# A minibinder on the sheet of a carboxypeptidase regulatory-like domain-containing protein

The binder covered a β-sheet face and an exposed strand edge of its target, a carboxypeptidase regulatory-like domain-containing protein from a Gemmatimonadota bacterium. This surface had hydrophobic side chains in the middle, polar and charged ones around the rim, and a short helix beside the edge. All structures and changes in binding described here were computed, with none measured in the lab.

Target sequence: MRKSLTIALVAASALLAACSDSDNGNNRATGPAALDAGDINVDLTRDVRDNLASHFSVTAAKLPNRAADLRYDFHETSRTMAGNEGIVTGDFIFFAEGDPVEKGSLAIFYTAGQTAWFRSGLFEVSDQVAQDVHEFTVTVRDASTLRPIVGAEVEARRIEGRSTARIFTNSDGQATVQVLPGVFQIEVSRDFYTATMTDNITTVGASNQLFDIALVRIKDPVRSL

Starting binder, 63 residues: MRRYRSFGGPGMTLESLERIEEALREQYAELRAAGDDEAAAEHLPLLRAFEEFVREERRAARR

The two are predicted to dock like this:
Amino acid sequence: MRKSLTIALVAASALLAACSDSDNGNNRATGPAALDAGDINVDLTRDVRDNLASHFSVTAAKLPNRAADLRYDFHETSRTMAGNEGIVTGDFIFFAEGDPVEKGSLAIFYTAGQTAWFRSGLFEVSDQVAQDVHEFTVTVRDASTLRPIVGAEVEARRIEGRSTARIFTNSDGQATVQVLPGVFQIEVSRDFYTATMTDNITTVGASNQLFDIALVRIKDPVRSL
Amino acid sequence: MRRYRSFGGPGMTLESLERIEEALREQYAELRAAGDDEAAAEHLPLLRAFEEFVREERRAARR
């Protein structure tokens, strides 16, 4: 048993047969200590990022950098093993920009390697948390002519957080940006115009807030000579 | 909403899912036997949802 390298080679081939009842308890145990469920290290950081991108089509469209200010709380309720499978269960809440956006229960599946657990699957039972969506409607005009500026870039930047939302004005010089509650600054820019940044804007209820922005044309831009 | 994801490496086979299902049932039974009714009640929705998932996987495997 033990010392034979043939046994090691057969064990590699017999890993498929070992699914039934491989018998490492036969004494012993000459390899490294077997992993137990206590060796599992739970890290949901990547799953928070990917889940928010896939779960919240409305919210995801308003969070253009889904990696910014994404957090989770996970309260583990159990961990156990079944053969080479490790299972961790618990309750979770996912946060975007300080707001809970999803909550539920999670089972995380692991497969034992030689020295570490590898996460093999995730089973989630969850609900999206209802969110109040706010709209900023920005109309952009030339300060001298009062005509709409098409293709002006409108960027809503959250003050306490990392998210931004960016959109371009249409043929009427308008852009509508949808955001979650918070405090923002709106920056508007266009080639040949001086960029403008608003003061802090706090969202108000579930409403559409309207802004008229006038851009000043850069005087006498250098012409191709 | 209920969602299953498989991440790289060996995928979860039906046999593995069935072993996990049994382990979750045993955990529920242990919580009930210990008289920890609140923990058992918290565990049960996840167990029932996973049982339904495995049932769907069994149906798919028969085809």

The binder's N-terminal strand paired with the target's edge from Ser120 to Ser126. Its first helix lay over target Glu85, Ile87 and Phe109, and its second over Thr89, Ser105, Ala107 and Phe123. Each candidate carried several substitutions and was compared with the working design, the best binder up to that point.

## The strand and the middle of the sheet

The first candidate changed arginine 2 to lysine, serine 6 to threonine and isoleucine 20 to valine, and was predicted to bind far more weakly. Binder Arg2 had rested on target Phe123, Ser6 had grazed Ser120 and Gly121, and Ile20 had packed against Glu85, Ile87 and Phe109. Valine is a carbon shorter and may have filled that space less well, but the candidate had no reliable pose in which to check.

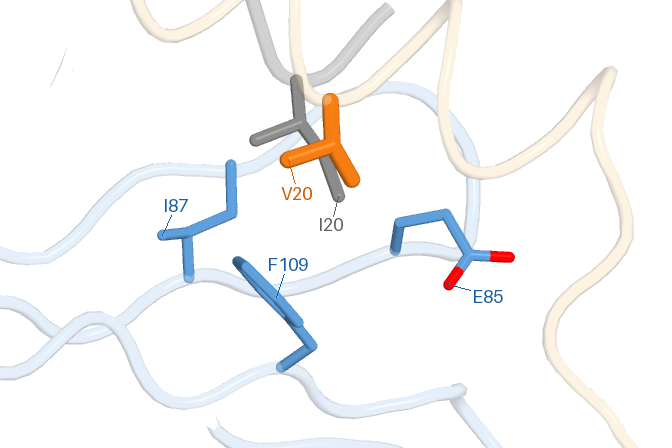
Isoleucine 20 to valine beside target Glu85, Ile87 and Phe109, with the old side chain gray, the new one orange and target residues blue. Dashes in these pictures mark polar contacts in a single prediction; only those that persist from model to model count as bonds in the text.

Arginine 2 to asparagine, arginine 19 to leucine and alanine 23 to glutamine together underperformed in silico. The placement of this binder was also uncertain. Leucine could not keep binder Arg19's salt bridge to target Glu85, and glutamine added bulk where Ala23 had sat just within reach of Thr80, Ala82 and Ile87. Either could have contributed, as could shortening binder Arg2.

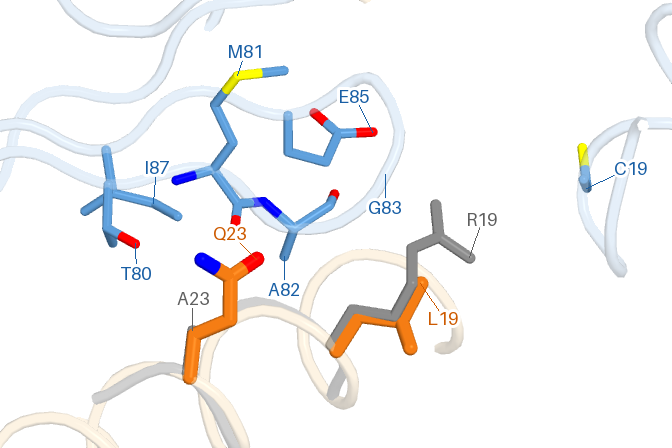
Alanine 23 to glutamine and arginine 19 to leucine, superimposed near target Thr80, Ala82, Glu85 and Ile87.

With arginine 3 to lysine, tyrosine 4 to leucine and alanine 49 to leucine, computed binding went down sharply. Binder Arg3 had hydrogen-bonded to target Asn51, Tyr4 had packed on Phe109 and Phe123, and Ala49 on Phe123. No dependable complex emerged, but losing one ring and enlarging the alanine may have spoiled the fit around the target's phenylalanines.

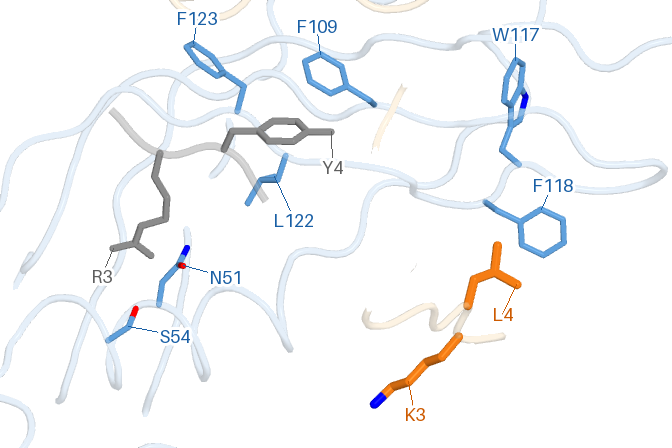
Arginine 3 to lysine and tyrosine 4 to leucine, superimposed near target Asn51, Phe109 and Phe123.

## The helices and the rim

Glutamine 27 to isoleucine, glutamate 30 to serine and glutamate 42 to arginine were predicted to improve binding. Binder Glu42 had placed a negative charge near target Asp91, whereas arginine formed a salt bridge with it. Ile27 packed on target Ser78 and Thr80, where glutamine had only brushed Ser78, and position 30 made no lasting contact either way. Turning repulsion into attraction was a plausible cause, although the new packing and a shift in pose came with it. This became the working design.

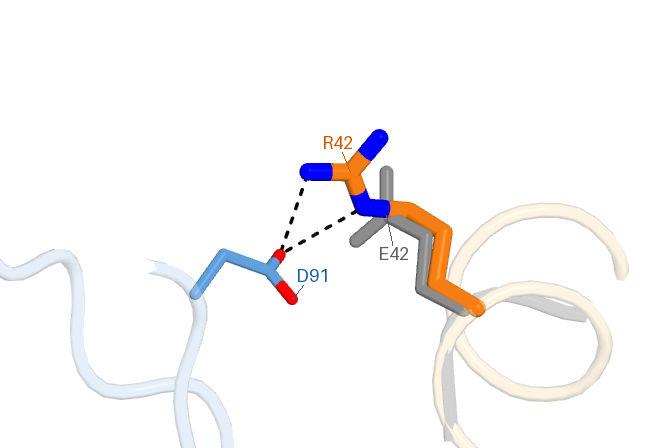
Glutamate 42 to arginine beside target Asp91, with the two designs superimposed.

The next candidate, glutamate 26 to glutamine with phenylalanine 53 to tyrosine, was expected to reduce affinity. Neither original residue had held a steady contact in the working design. The pose moved, binder Tyr53 packed on target Phe123, and binder Arg3 gained a backbone hydrogen bond to Ser126. These added contacts did not explain the decline.

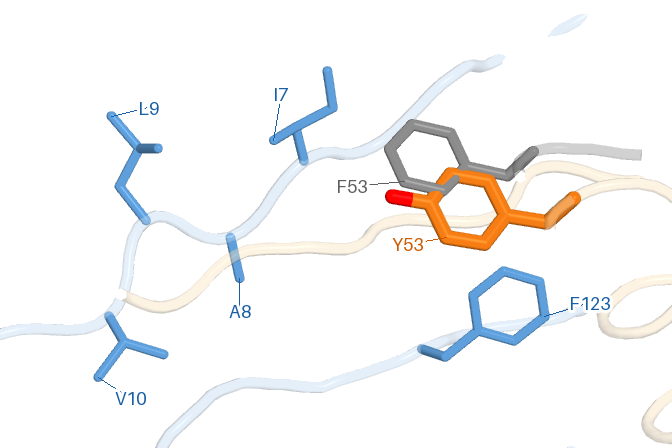
Phenylalanine 53 to tyrosine near target Phe123.

Serine 16 to leucine, leucine 24 to arginine and alanine 49 to tryptophan were predicted to impair binding severely. Leucine lacked the hydroxyl with which binder Ser16 had bonded to target Glu85, and arginine put a charge where Leu24 had skirted Ile87 and Thr89. Tryptophan, like leucine before it, may have been too large for Ala49's place against target Phe123. Without a credible pose, these remained inferences.

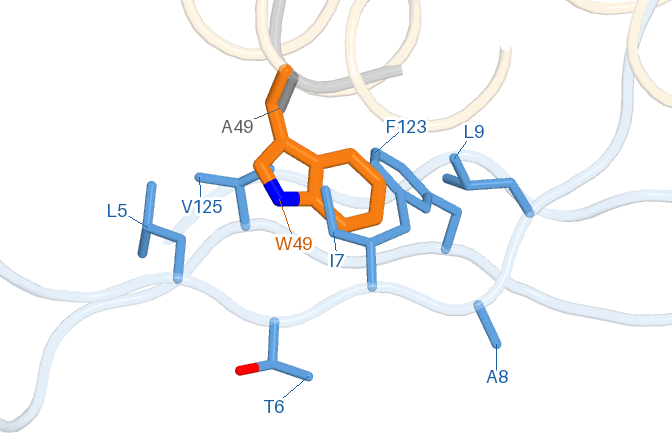
Alanine 49 to tryptophan, superimposed near target Phe123 and Val125.

## The strand edge and the sheet face

A candidate with phenylalanine 7 to glutamate and leucine 31 to tyrosine outperformed the working design in silico. Binder Phe7 had lain along target Arg119 to Leu122. In a shifted pose, glutamate kept the backbone hydrogen bond to Ser120 and added a salt bridge to Arg119. Tyr31 hydrogen-bonded to the backbone of target Thr77, where leucine had scarcely reached Ser78. Both substitutions supplied polar partners at the rim, and both were carried forward.

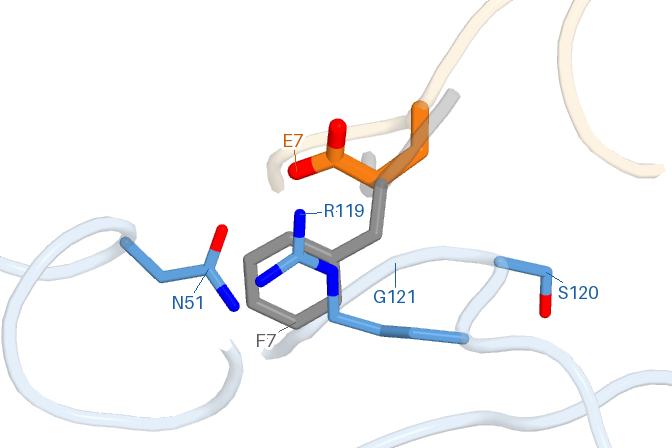
Phenylalanine 7 to glutamate near target Arg119, Ser120 and Gly121, with the two designs superimposed.

Computed binding went up with glycine 8 to leucine, serine 30 to aspartate and histidine 43 to phenylalanine. Binder Phe43 packed on target Thr89, which histidine had hardly touched. Leu8 made light contact with target Phe109, Ser120 and Gly121, where glycine had made nothing steady, and Asp30 stayed off the interface. Binder Arg2 gained a backbone hydrogen bond to target Asp127, while Leu46 lost Ala107. Extra nonpolar coverage may have helped, and all three substitutions entered the working design.

By then the binder's strand sat two residues along from its starting register. Its Arg3, Arg5, Glu7 and Gly9 paired through the backbone with target Ser126, Glu124, Leu122 and Ser120, respectively.

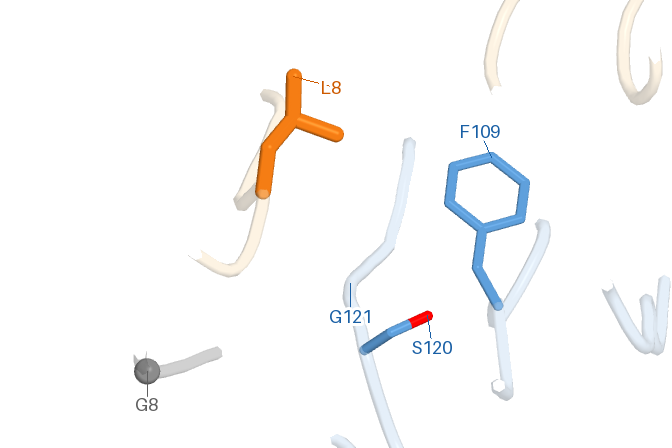
Glycine 8 to leucine near target Phe109, Ser120 and Gly121, with the two designs superimposed.

Arginine 5 to glutamine, glutamate 7 to tyrosine and phenylalanine 50 to leucine gave a binder predicted to bind more weakly. Backbone pairing at positions 5 and 7 survived, but Gln5 lacked arginine's hydrogen bonds to target Asn51 and Ser54. Tyr7 packed on target His55 and Leu122 without the Arg119 salt bridge. Leu50 kept target Phe123 but missed Phe109, and binder Arg2 lost its hold on Val125 and Asp127. The new packing apparently did not cover these losses.

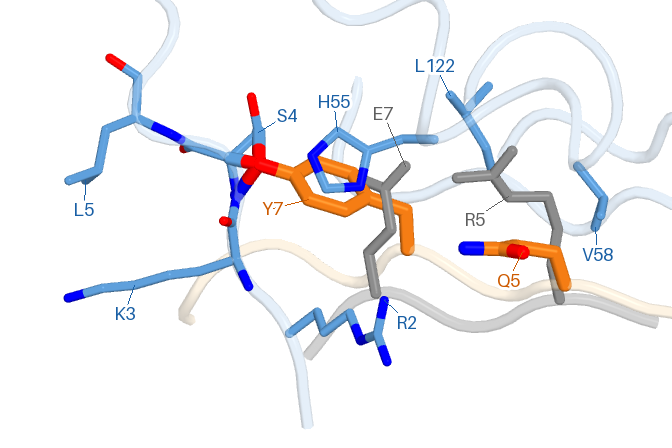
Glutamate 7 to tyrosine and arginine 5 to glutamine near target His55 and Leu122.

## The hydrophobic center

Alanine 23 to leucine, paired with leucine 46 to asparagine, underperformed badly in silico. Binder Leu46 had packed on target Thr89, Ser105 and Phe123, a setting likely to disfavor a polar amide. Leucine at 23 might also have crowded target Thr80, Ala82 and Ile87. The complex was too uncertain to confirm either idea.

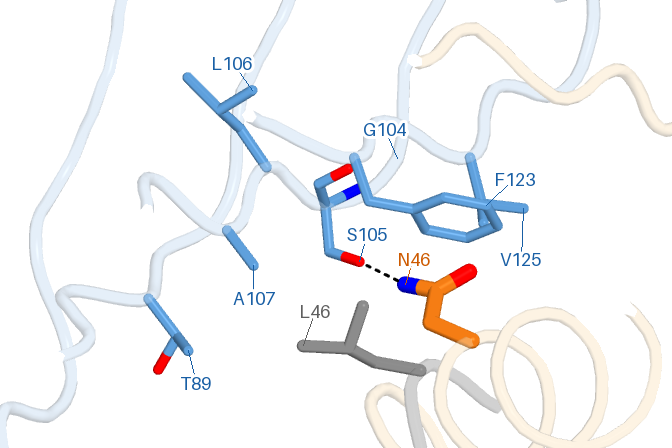
Leucine 46 to asparagine among target Thr89, Ser105, Ala107 and Phe123.

Methionine 12 to threonine and phenylalanine 53 to tryptophan were expected to reduce affinity greatly. Binder Met12 had reached from its loop to target Phe109 and Ser120, and the shorter threonine held neither. Trp53 packed on target Phe123, as Phe53 had in this working design. Binder Arg5 and Glu7 also lost packing on target Asn51 and Leu122. Uncovering part of Phe109 was a likely cost, though the larger ring could have contributed.

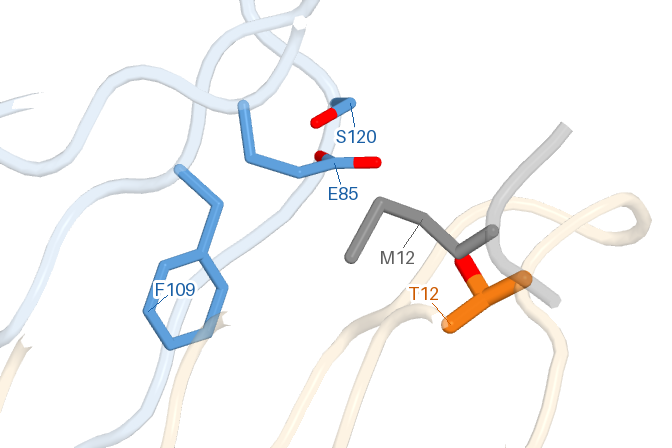
Methionine 12 to threonine near target Glu85, Phe109 and Ser120.

Computed binding fell steeply with arginine 5 to asparagine, phenylalanine 43 to lysine and leucine 46 to phenylalanine. Binder Asn5 kept only its backbone pairing, losing target Asn51 and Ser54. Lys43 traded packing on target Thr89 for a hydrogen bond to Thr77. Phe46 spread across target Ser105, Leu106, Ala107, Phe123 and Val125 but also left Thr89, and binder Ile27 came off Ser78. The ring's broader contact evidently did not compensate.

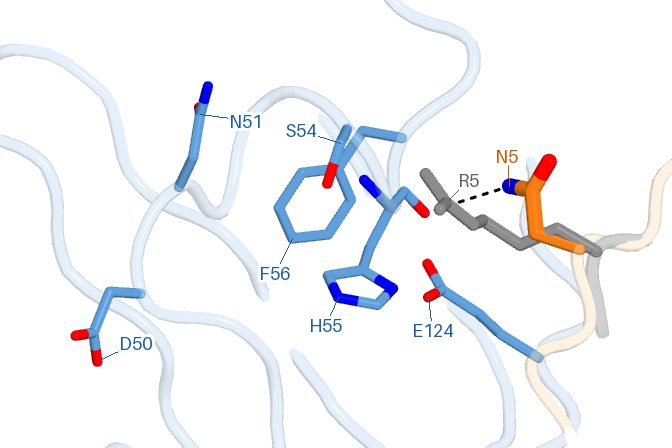
Arginine 5 to asparagine near target Asn51, Ser54 and Glu124.

## Between the target's helix and edge strand

The combination of glutamate 7 to tyrosine, alanine 23 to serine and leucine 46 to valine was predicted to impair binding heavily. Binder Tyr7 lay against target Asn51, Leu52, His55 and Leu122 and bonded to the His55 backbone, but again gave up Arg119. Ser23 made the same faint contacts as alanine. Val46 packed on target Val125 in place of Thr89, Ser105 and Phe123, and binder Met12 lost Phe109. The missing salt bridge and thinner central packing were both plausible causes.

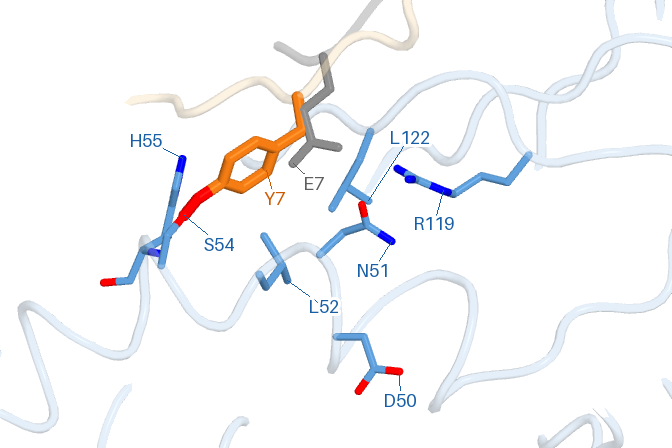
Glutamate 7 to tyrosine near target Asn51, Leu52, His55, Arg119 and Leu122.

A candidate carrying glutamate 7 to arginine, glycine 9 to serine and leucine 46 to valine was predicted to bind much more weakly. Binder Glu7 had sat near target Asp50 as well as Arg119, but reversing its charge yielded no salt bridge to Asp50 and removed the one to Arg119. Val46 only skimmed the sheet. Ser9 kept its backbone bond and added packing on target Ser120, and binder Arg5 found Glu102, which seemingly fell well short of offsetting the losses.

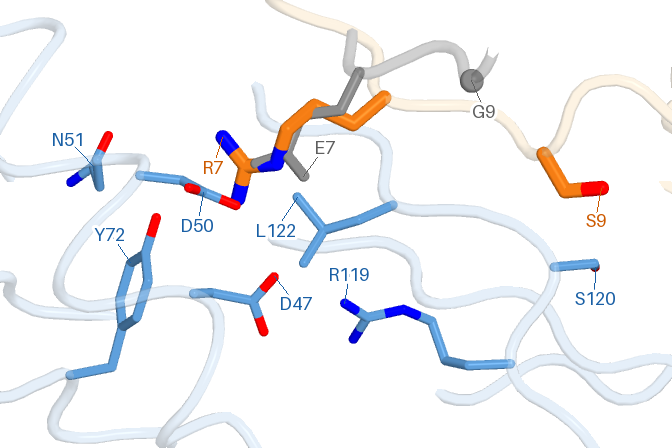
Glutamate 7 to arginine and glycine 9 to serine near target Asp50, Arg119, Ser120 and Leu122.

Glutamate 7 to alanine, leucine 24 to glutamate and arginine 42 to alanine lowered computed binding substantially. The alanines removed the binder's partners for target Arg119 and Asp91, while Glu24 brought a charge near Ile87 and Thr89. The result was consistent with those salt bridges mattering, though no trustworthy pose was obtained.

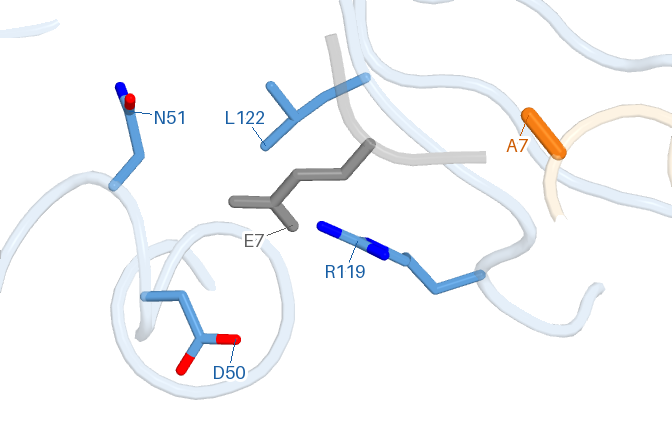
Glutamate 7 to alanine, superimposed near target Asp50, Asn51, Arg119 and Leu122.

Arginine 3 to tyrosine with phenylalanine 53 to leucine left predicted binding essentially unchanged. Binder Tyr3 kept the backbone bond to target Ser126 and added a hydrogen bond to Glu102, while Leu53 still packed on Phe123. Binder Arg2 lost its backbone bond to target Asp127, and Arg5 its packing on Asn51. Both positions may have been tolerant, or gains and losses may have canceled. The working design was retained.

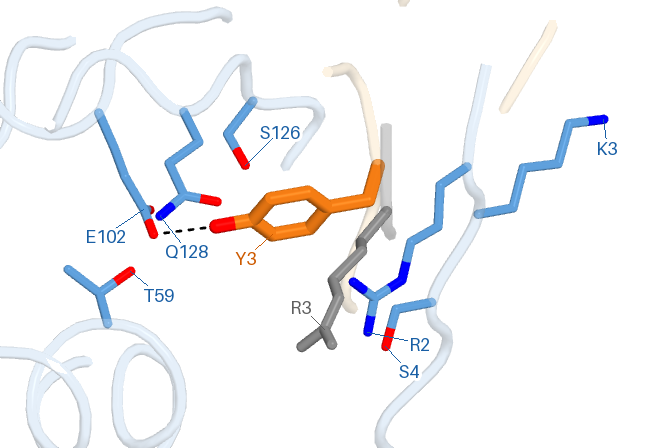
Arginine 3 to tyrosine near target Glu102, Ser126 and Gln128.

Arginine 5 to histidine, glutamate 7 to methionine and isoleucine 20 to aspartate underperformed by a wide margin in silico. Binder His5 and Met7 packed on target His55 and Asn51, respectively, without the earlier side-chain hydrogen bonds and salt bridge. Asp20 kept target Phe109 but lost Ile87 and set a negative charge beside Glu85. Repulsion there may explain why binder Ser16 also lost its hydrogen bond to that glutamate.

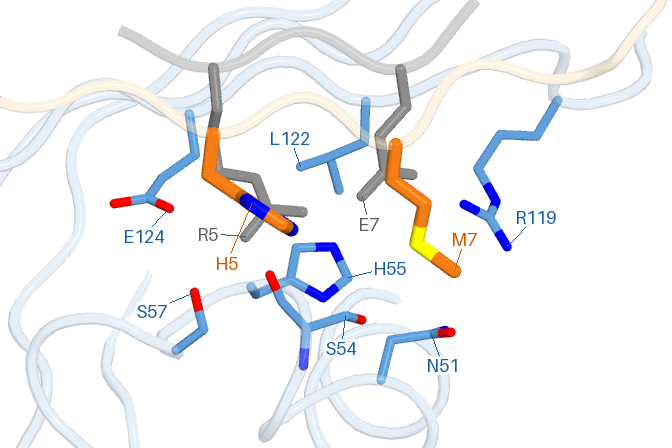
Arginine 5 to histidine and glutamate 7 to methionine near target Asn51, His55, Arg119 and Leu122.

Arginine 5 to phenylalanine, isoleucine 27 to valine and phenylalanine 53 to valine were expected to lower affinity. Binder Phe5 rested on target His55 and could not hydrogen-bond to Asn51 or Ser54. Val27 kept target Thr80 but no longer reached Ser78, while Val53 stayed on Phe123. Every replacement of Arg5 had lost those hydrogen bonds and fared worse, although always alongside other substitutions.

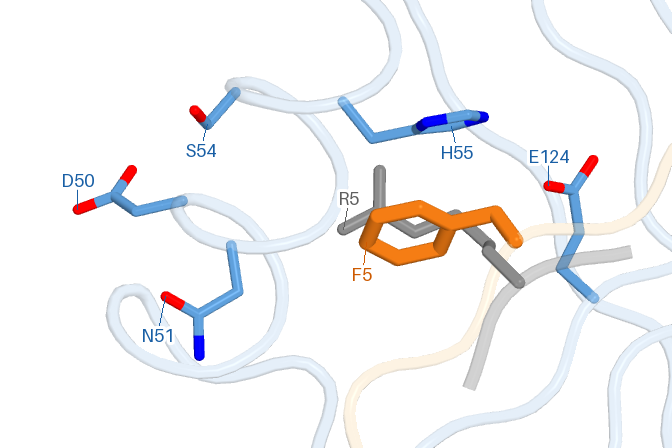
Arginine 5 to phenylalanine near target Asn51, Ser54, His55 and Glu124.

## The complex as a whole

The best design was the one completed by glycine 8 to leucine, serine 30 to aspartate and histidine 43 to phenylalanine. It also carried Glu7, Ile27, Tyr31 and Arg42 from earlier candidates. It far outperformed the starting binder in silico, with a confidently predicted interface.

Final binder: MRRYRSELGPGMTLESLERIEEALREIYADYRAAGDDEAAARFLPLLRAFEEFVREERRAARR

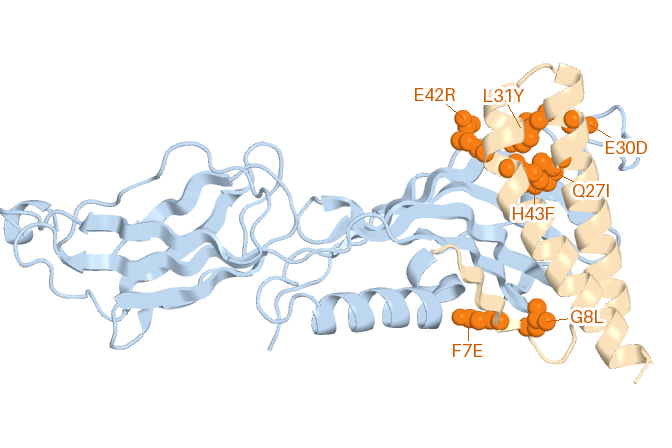
The whole final complex, with the target pale blue, the binder pale orange and side chains that differ from the start as orange spheres.

## What the target's surface wants

Since no substitution was tested alone, these preferences were inferred from combinations. The predictions favored a strand paired along target Ser120 to Ser126, with nonpolar cover over Phe109 and Phe123. Binder Tyr4, Met12, Ile20, Leu46, Ala49, Phe50 and Phe53 supplied that cover, and Ile27 and Phe43 extended it toward target Ser78, Thr80 and Thr89. Leucine was preferred at binder position 46 and alanine at 49, while 53 appeared to accept leucine.

Around the rim, the predictions favored matched polar partners: binder Glu7 for target Arg119, Arg42 for Asp91, Ser16 and Arg19 for Glu85, and Arg2 for Asp127. Binder Arg5 suited target Asn51 and Ser54, and Tyr31 the backbone of Thr77.

They disfavored binder acids at 20 or 42, beside target Glu85 and Asp91, as well as charges at 24, bulk at 23 or 49, and shorter side chains at 12 or 20. Candidates that traded the polar contacts of binder Arg5 or Glu7 for extra packing were consistently predicted to bind more weakly.